The target is a DEK C-terminal domain-containing protein from the spider genus *Trichonephila*; the sequence shown may be one domain of it.

Target sequence: MYKNALKEDLIRVVEDLDGTVESTDTIAKLKTKIEKSSTFESDPDFVKTLIQNCIDERVSRNEREATLEKQKVELA

The binder is a nanobody, numbered sequentially along its chain.

Starting nanobody: QVQLVESGGGLVQAGGSLRLSCVVSGSISSKYIGGWYRQAPGKQRELVAAITSKGTTYYVDSVKGRFTISKDNAKKTVYLQMNSLKPEDTADYFCNLRKGGLSGDSVWGQGTQVTVSS

The two are predicted to dock like this:
């Protein structure tokens, strides 16, 4: 369920589950927070969807930024 | 103390629409995960749709494109708009709120029956 997830994606998932992220949290700690959540225990497919949504939003944002940068170079 | 009251269920012909409402009474912050579950006779209760505090939505595949979950914080209400209803959507529909952080408690409503005739 964490395929292609970055630390920033896991942070967003914990926050979307109304959890708290500490500045010292590692990737392993973030995964533990997600997997011990009551939402994961009751509805794991919902949590898998949240993770994928955060990944997809990051990938979409990166693609838009890359497109805009390419357009800037082509106009110069 | 938080209580949930569902309404909007009933009998509808296949292809029809219903809007379920879940009114939250009591003192509650806007930080909760709202959900609609359903239970058909002889089956286990299953999550149909959910919405987080940040507005992220989830739908089980069988209802994607037909059902829409939303919430109105001013009215303290979670909605489920059900369009293009099918007989297989027939079930008792329950509202659920999960309060607090990662280990938050949940609250359940009493349910509202939806019956879709062919």

The site is mostly helical. L17, F46 and L50 offer nonpolar surface, E15, D16, D18, D43, D45 and D56 give it a strongly acidic character, and S38, T39, S42, T49 and N53 add polar groups. In the starting model, the nanobody's I33 and L102 pack on target L17, while A50, L47 and Y58 lie against F46. T52 and T56 hydrogen-bond to D16, and R98 reaches T39 and S42. Every structure and every verdict on binding below is computed, not measured. The starting nanobody is the first reference.

### G100K in CDR3

The mutation replaces G100, which only brushes target L17 and D18, with lysine. The variant underperforms the reference in silico, so the starting design remains the reference. K100 has no reliably modelled position. A positive charge near D18 might look favorable, so charge does not explain the result; the bulk of the long side chain is a possible cause.

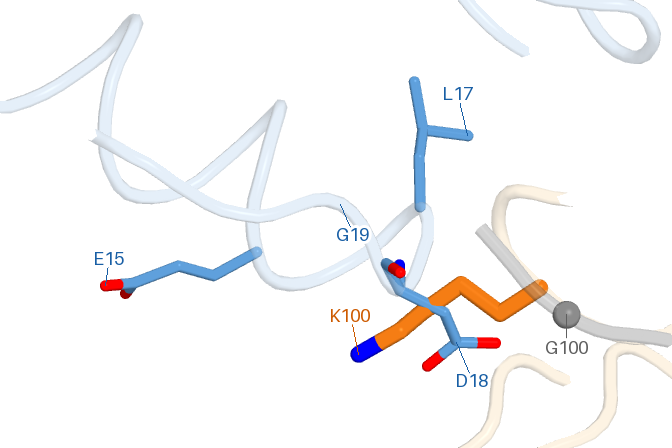
Close-up of G100K on the reference's pose: old side chain gray, new one orange, target residues E15, L17, D18 and G19 blue. Here and below, any dashes link polar atoms that lie close in one sampled model; the text follows the consensus of the predictions, so the two can differ.

### Y58P in CDR2

Y58 packs on target D45, F46 and T49, and the mutation puts proline in its place. The variant outperforms the reference in silico and becomes the new reference. P58 packs on T49, L50 and N53 instead, giving up the contacts with D45 and F46. A plausible reason is that the smaller, nonpolar ring suits the surface around L50 better than the large tyrosine does.

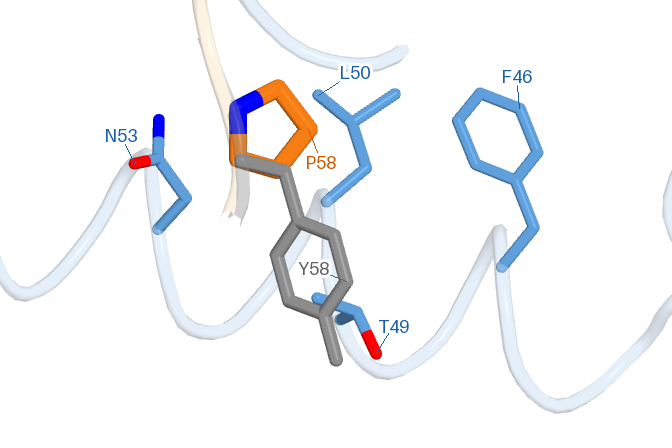
Close-up of Y58P, with the old binder laid onto the new pose, beside target F46, T49, L50 and N53.

### T57G in CDR2

T57 makes only slight contact with target N53; the mutation removes its side chain. A large loss in affinity is predicted, and the reference stands. G57 has no dependable contact in the model. So slight a contact does not account for so large an effect, and the cause remains open.

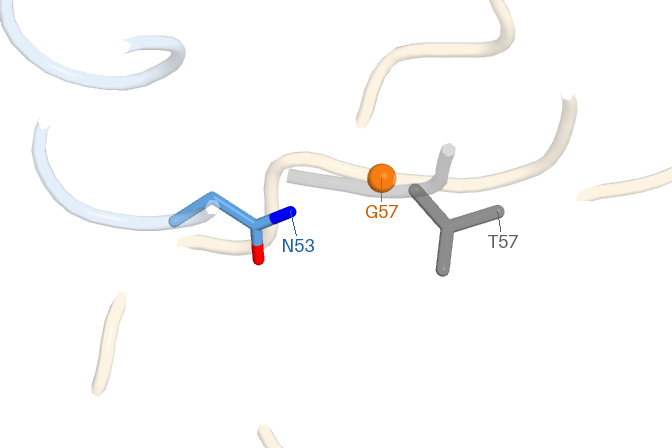
Close-up of T57G beside target N53.

### T56P in CDR2

T56 hydrogen-bonds to target D16 and packs on it. The mutation introduces proline, which has no hydroxyl. The predicted effect is strongly negative, and T56 stays in the reference. P56 is not placed with confidence. Loss of the polar group facing an acidic residue probably contributes.

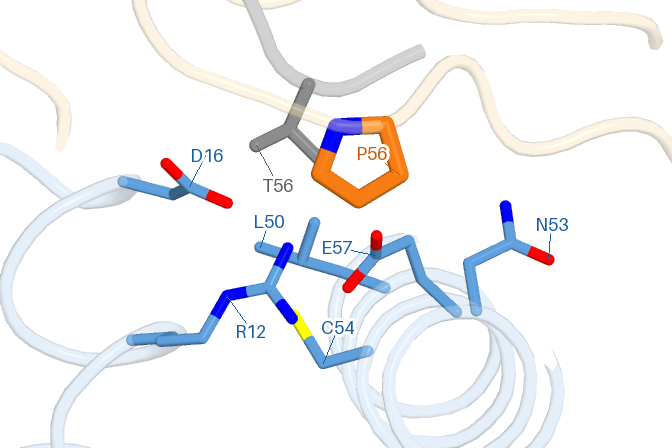
Close-up of T56P near target R12, D16, L50, N53, C54 and E57.

### R98G in CDR3

R98 packs on target T39, hydrogen-bonds to S42 and forms a salt bridge with D43. The mutation strips all of this side chain away. The variant is expected to bind far more weakly than the reference, which is retained. G98 keeps no steady contact with the target, and the nanobody's I33 also loses its packing on L17. The missing positive charge next to D43 is a likely reason.

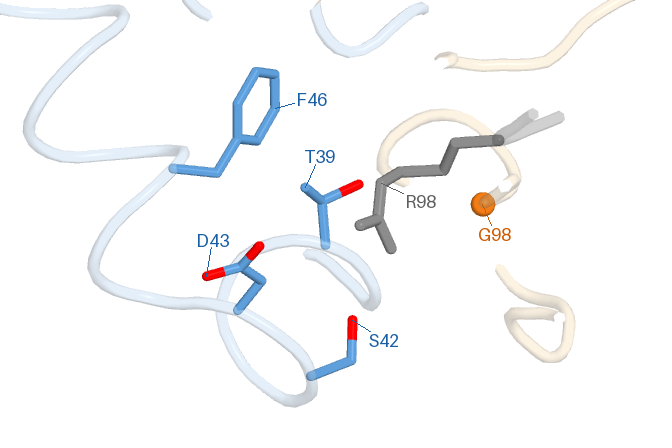
Close-up of R98G near target T39, S42, D43 and F46.

### G101R in CDR3

G101 lightly touches target L17, D18 and T39, and the mutation gives it a long, charged side chain. The variant underperforms the reference in silico and is not carried forward. R101 gains packing on L17 and G19 and backbone hydrogen bonds with S38, but I33 loses its packing on L17 and L102 loses a backbone hydrogen bond to S38. The bulk of arginine may disturb these neighbors.

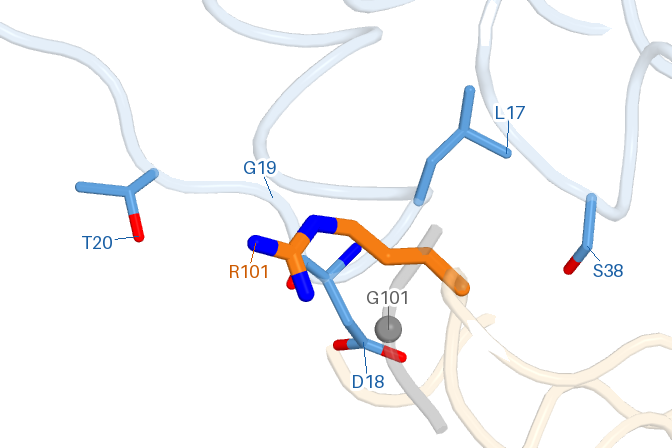
Close-up of G101R near target L17, D18, G19, T20 and S38.

### R98E in CDR3

This mutation reverses the charge of R98, the residue that packs on target T39, hydrogen-bonds to S42 and pairs with D43. It is expected to reduce affinity greatly, so arginine stays in the reference. E98 still packs on T39 and hydrogen-bonds to S38 and T39, yet the salt bridge is gone. A negative side chain near D43 probably meets repulsion.

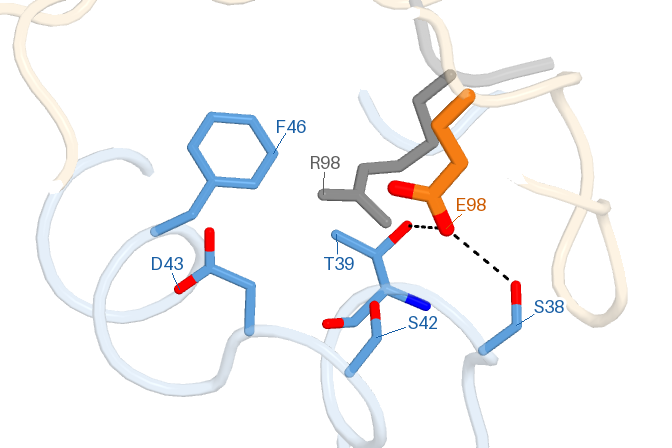
Close-up of R98E near target S38, T39, S42, D43 and F46.

### T52R/S103N in CDR2 and CDR3

T52 hydrogen-bonds to target D16 and packs on it, and S103 makes a backbone hydrogen bond to S38. Both are replaced in one variant. A large predicted loss follows, leaving the reference as it was. Neither R52 nor N103 has a well-defined position. Arginine's charge could suit D16, so its size is the likelier problem, but the pair does not show which mutation does the harm.

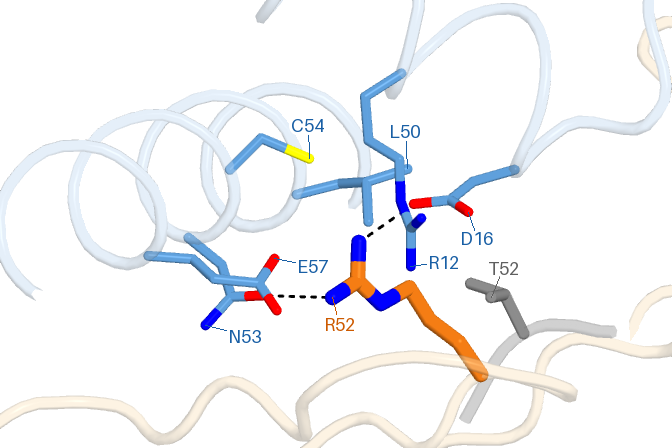
Close-up of T52R near target R12, D16, L50, N53, C54 and E57.

### Y59A in CDR2

Y59 makes marginal contact with target T49, and the mutation cuts it back to alanine. The predicted affinity is essentially unchanged, and the reference keeps its tyrosine. A59 touches T49 just as lightly. The large aromatic side chain apparently contributes little to the interface here.

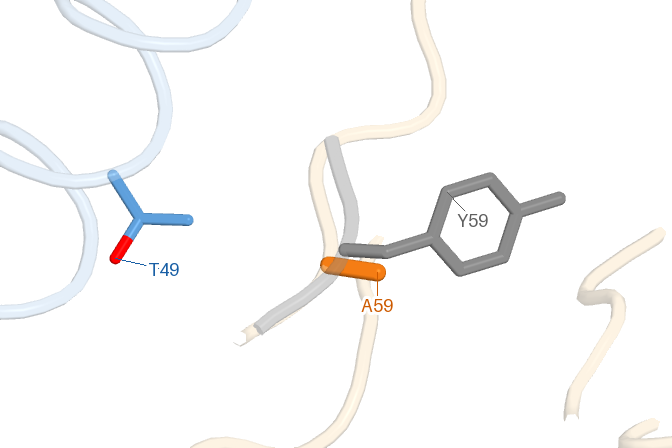
Close-up of Y59A beside target T49.

### L102G/G104L in CDR3

L102 packs on target L17, G19 and S37 and makes backbone hydrogen bonds with S38; G104 makes another to S38. The two mutations remove a large side chain at one position and add one at the other. The variant underperforms the reference in silico and is set aside. G102 hardly meets S38, and L104 packs on it without the backbone hydrogen bond. T56 gains packing on L50, while I33 loses L17 and R98 loses T39. Bulk at 104 may be unwelcome, though the pair leaves this unresolved.

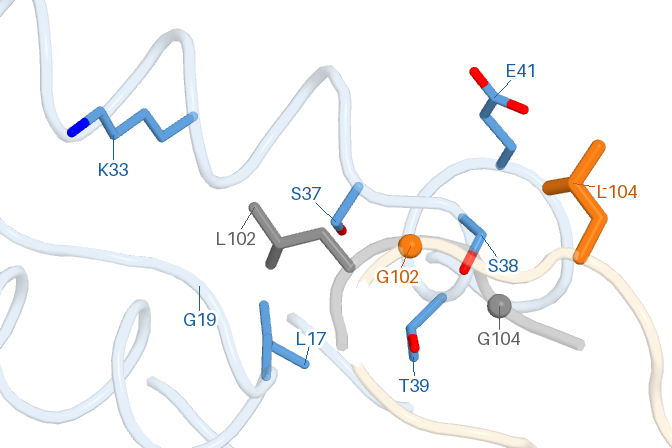
Close-up of L102G/G104L near target L17, G19, K33, S37, S38, T39 and E41.

### P58T in CDR2

P58 packs on target T49, L50 and N53, and the mutation makes it threonine. The predicted effect is strongly negative, so the reference retains proline. T58 shows no reliable contacts. Losing nonpolar packing near L50 is a likely factor, since threonine is more polar.

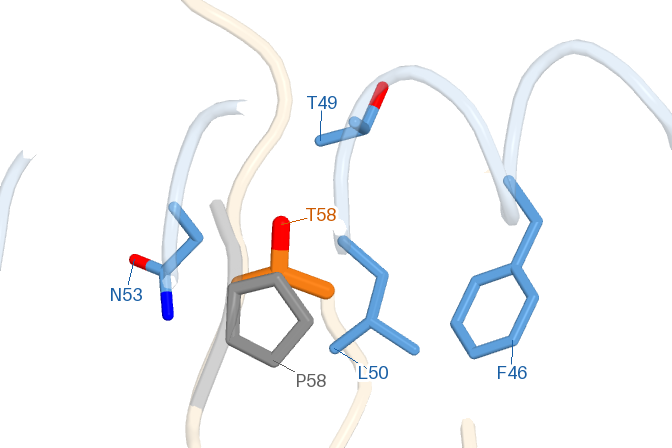
Close-up of P58T near target F46, T49, L50 and N53.

### K31N/G104H in CDR1 and CDR3

K31 lies at the edge of the interface, just touching target D18, and G104 makes a backbone hydrogen bond to S38. The variant changes both, and a loss in affinity is predicted; the reference does not change. N31 touches D18 as lightly as before, whereas H104 packs on S38 in place of the backbone bond. The added bulk at 104 may be responsible, but the loss of K31's positive charge cannot be excluded.

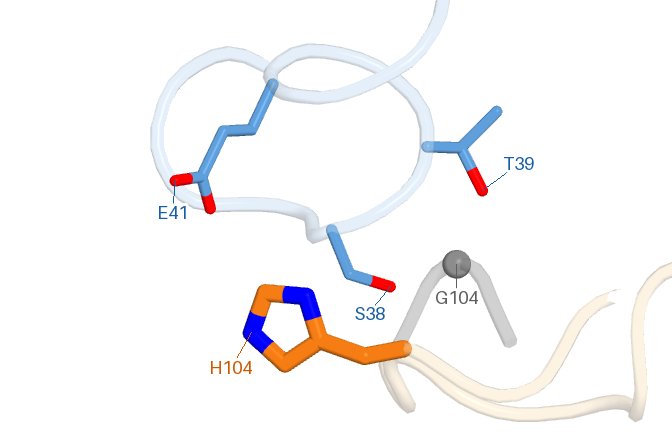
Close-up of G104H near target S38, T39 and E41.

### K54F in CDR2

K54 packs on target E15 and D16, and the mutation exchanges its charge for an aromatic ring. The variant is expected to bind less well than the reference, which is kept. F54 stays on E15 but leaves D16, and the nanobody's K64 loses its salt bridge with D56. The likely reason is that phenylalanine cannot offer a positive charge to this acidic patch.

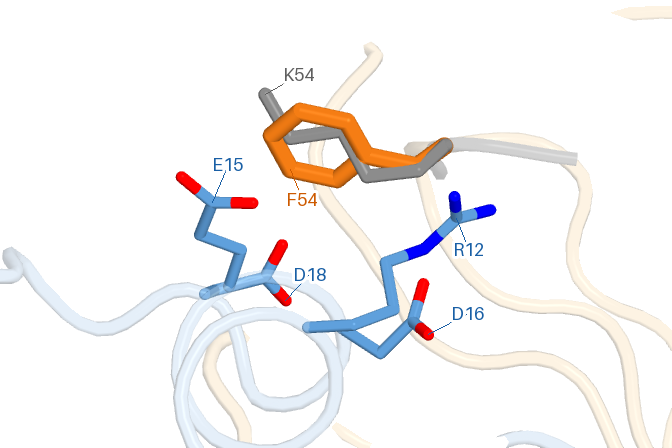
Close-up of K54F near target R12, E15, D16 and D18.

### Y59P in CDR2

Y59, in light contact with target T49, is replaced by proline. This mutation is expected to reduce affinity greatly, and tyrosine remains in the reference. P59 has no settled position in the model. Because alanine is tolerated here, the missing aromatic ring is not a sufficient explanation; proline's rigid backbone may be.

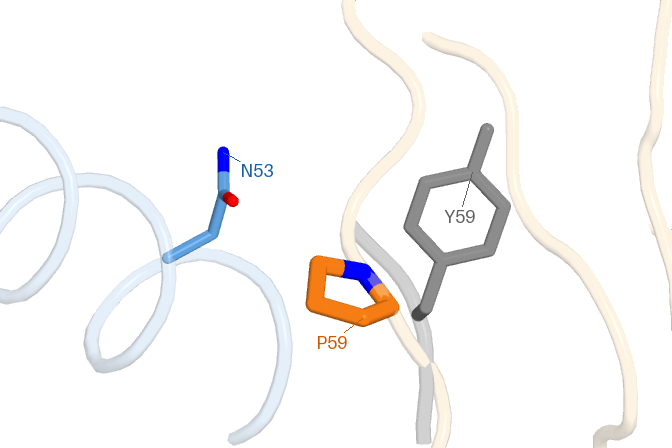
Close-up of Y59P beside target N53.

### K54R/P58Y in CDR2

K54 packs on target E15 and D16, and P58 on T49, L50 and N53. The variant keeps the charge at 54 and restores the starting tyrosine at 58. It underperforms the reference by a wide margin in silico and is dropped. R54 forms a salt bridge with D16 but also lies close to the target's R12, where like charges may repel. Y58 packs on F46 and T49, losing L50 and N53, and K64 loses its salt bridge with D56. The two contributions cannot be separated.

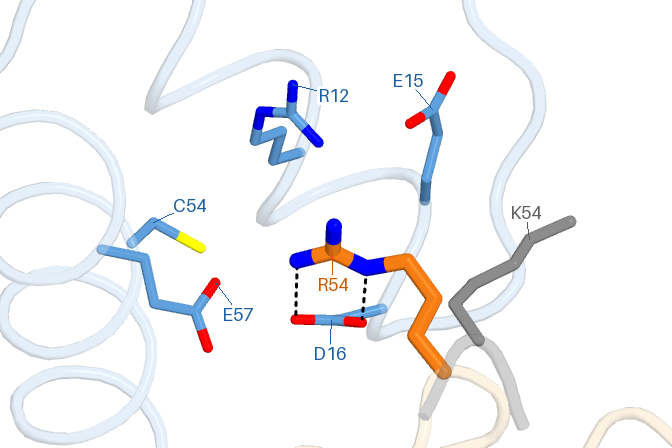
Close-up of K54R near target R12, E15, D16, C54 and E57.

### A50G/L102D in CDR2 and CDR3

A50 packs on target F46. L102 packs on L17, G19 and S37 and makes backbone hydrogen bonds with S38. The variant trims the first and makes the second acidic. A gain in affinity is predicted, and this variant becomes the reference. G50 and D102 both make only slight contact, with F46 and S38 respectively, but K99 and G101 gain backbone hydrogen bonds to S38 and T56 packs on L50. These new contacts may outweigh the lost packing; which mutation matters more is unknown.

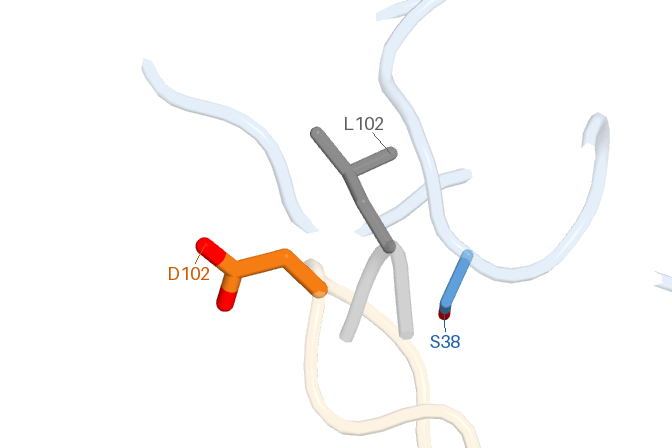
Close-up of L102D, with the old binder laid onto the new pose, beside target S38.

### T52D/P58V in CDR2

T52 hydrogen-bonds to target D16 and packs on D16, F46 and L50, while P58 packs on T49, L50 and N53. Both are mutated together. The predicted loss is large, and the reference is unaltered. Neither D52 nor V58 is confidently placed. A negative charge at 52 would probably be repelled by D16, though the share due to V58 is unclear.

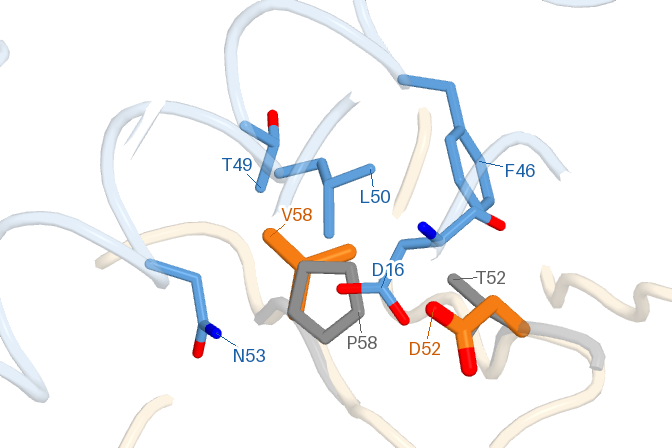
Close-up of T52D/P58V on the reference's pose, near target D16, F46, T49, L50 and N53.

### G50P in CDR2

G50 lightly touches target F46, and the mutation places proline there. The variant is expected to lose much of the reference's affinity and is not adopted. P50 has no trustworthy placement. The slight contact with F46 does not explain a loss of this size; proline's rigidity may play a part.

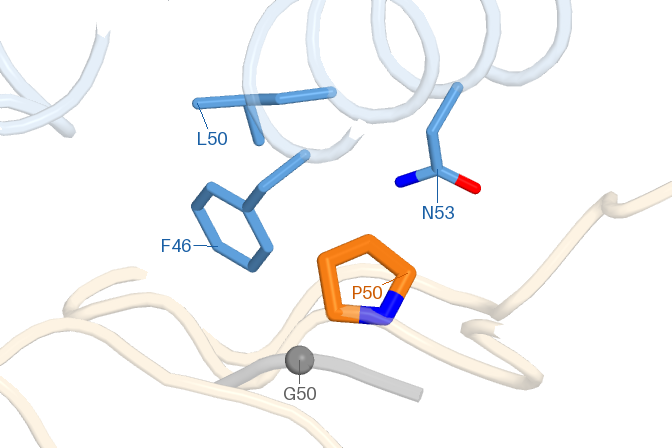
Close-up of G50P near target F46, L50 and N53.

### The final design

The best design overall is the A50G/L102D variant, which also carries Y58P. It is predicted to bind far better than the starting nanobody, and its interface is modelled with confidence.

Final nanobody: QVQLVESGGGLVQAGGSLRLSCVVSGSISSKYIGGWYRQAPGKQRELVAGITSKGTTPYVDSVKGRFTISKDNAKKTVYLQMNSLKPEDTADYFCNLRKGGDSGDSVWGQGTQVTVSS

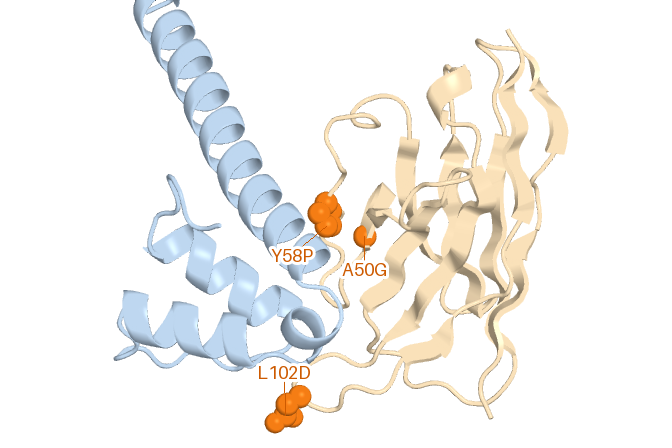
The whole final complex, target pale blue and binder pale orange, with the side chains that differ from the start as orange spheres.

### What this target wants from a binder

The predictions favor a CDR2 that combines small polar, positive and compact nonpolar side chains. T52 and T56 hydrogen-bond to target D16. Proline fails at 56, and both replacements at 52 fail, although only in pairs. Lysine at 54 suits E15 and D16; phenylalanine does worse, and arginine is tested only alongside P58Y. Proline is the best residue seen at 58, where it packs on T49, L50 and N53. Position 50 appears to accept glycine but not proline, and 59 tolerates alanine but not proline. T57 is best left alone, for reasons the contacts do not reveal.

In CDR3, R98 needs its positive charge and its reach to T39 and S42. Glycine is favored at 100 and 101, and probably at 104, where larger residues are tried only in pairs. Backbone hydrogen bonds from K99 and G101 to S38 support the final interface. Aspartate at 102 is acceptable in the company of A50G, so leucine's packing there is not essential.

I33 on L17 and F46, L47 on F46 and T49, Y37 and S53 hydrogen-bonding to D43 and D18, and K64 paired with D56 complete the interface. None of these five is mutated, so their importance is inferred from contacts alone. Overall, the predictions advise against negative charge near D16 or D43, bulk in the glycine-rich part of CDR3, and new prolines in CDR2 other than at 58.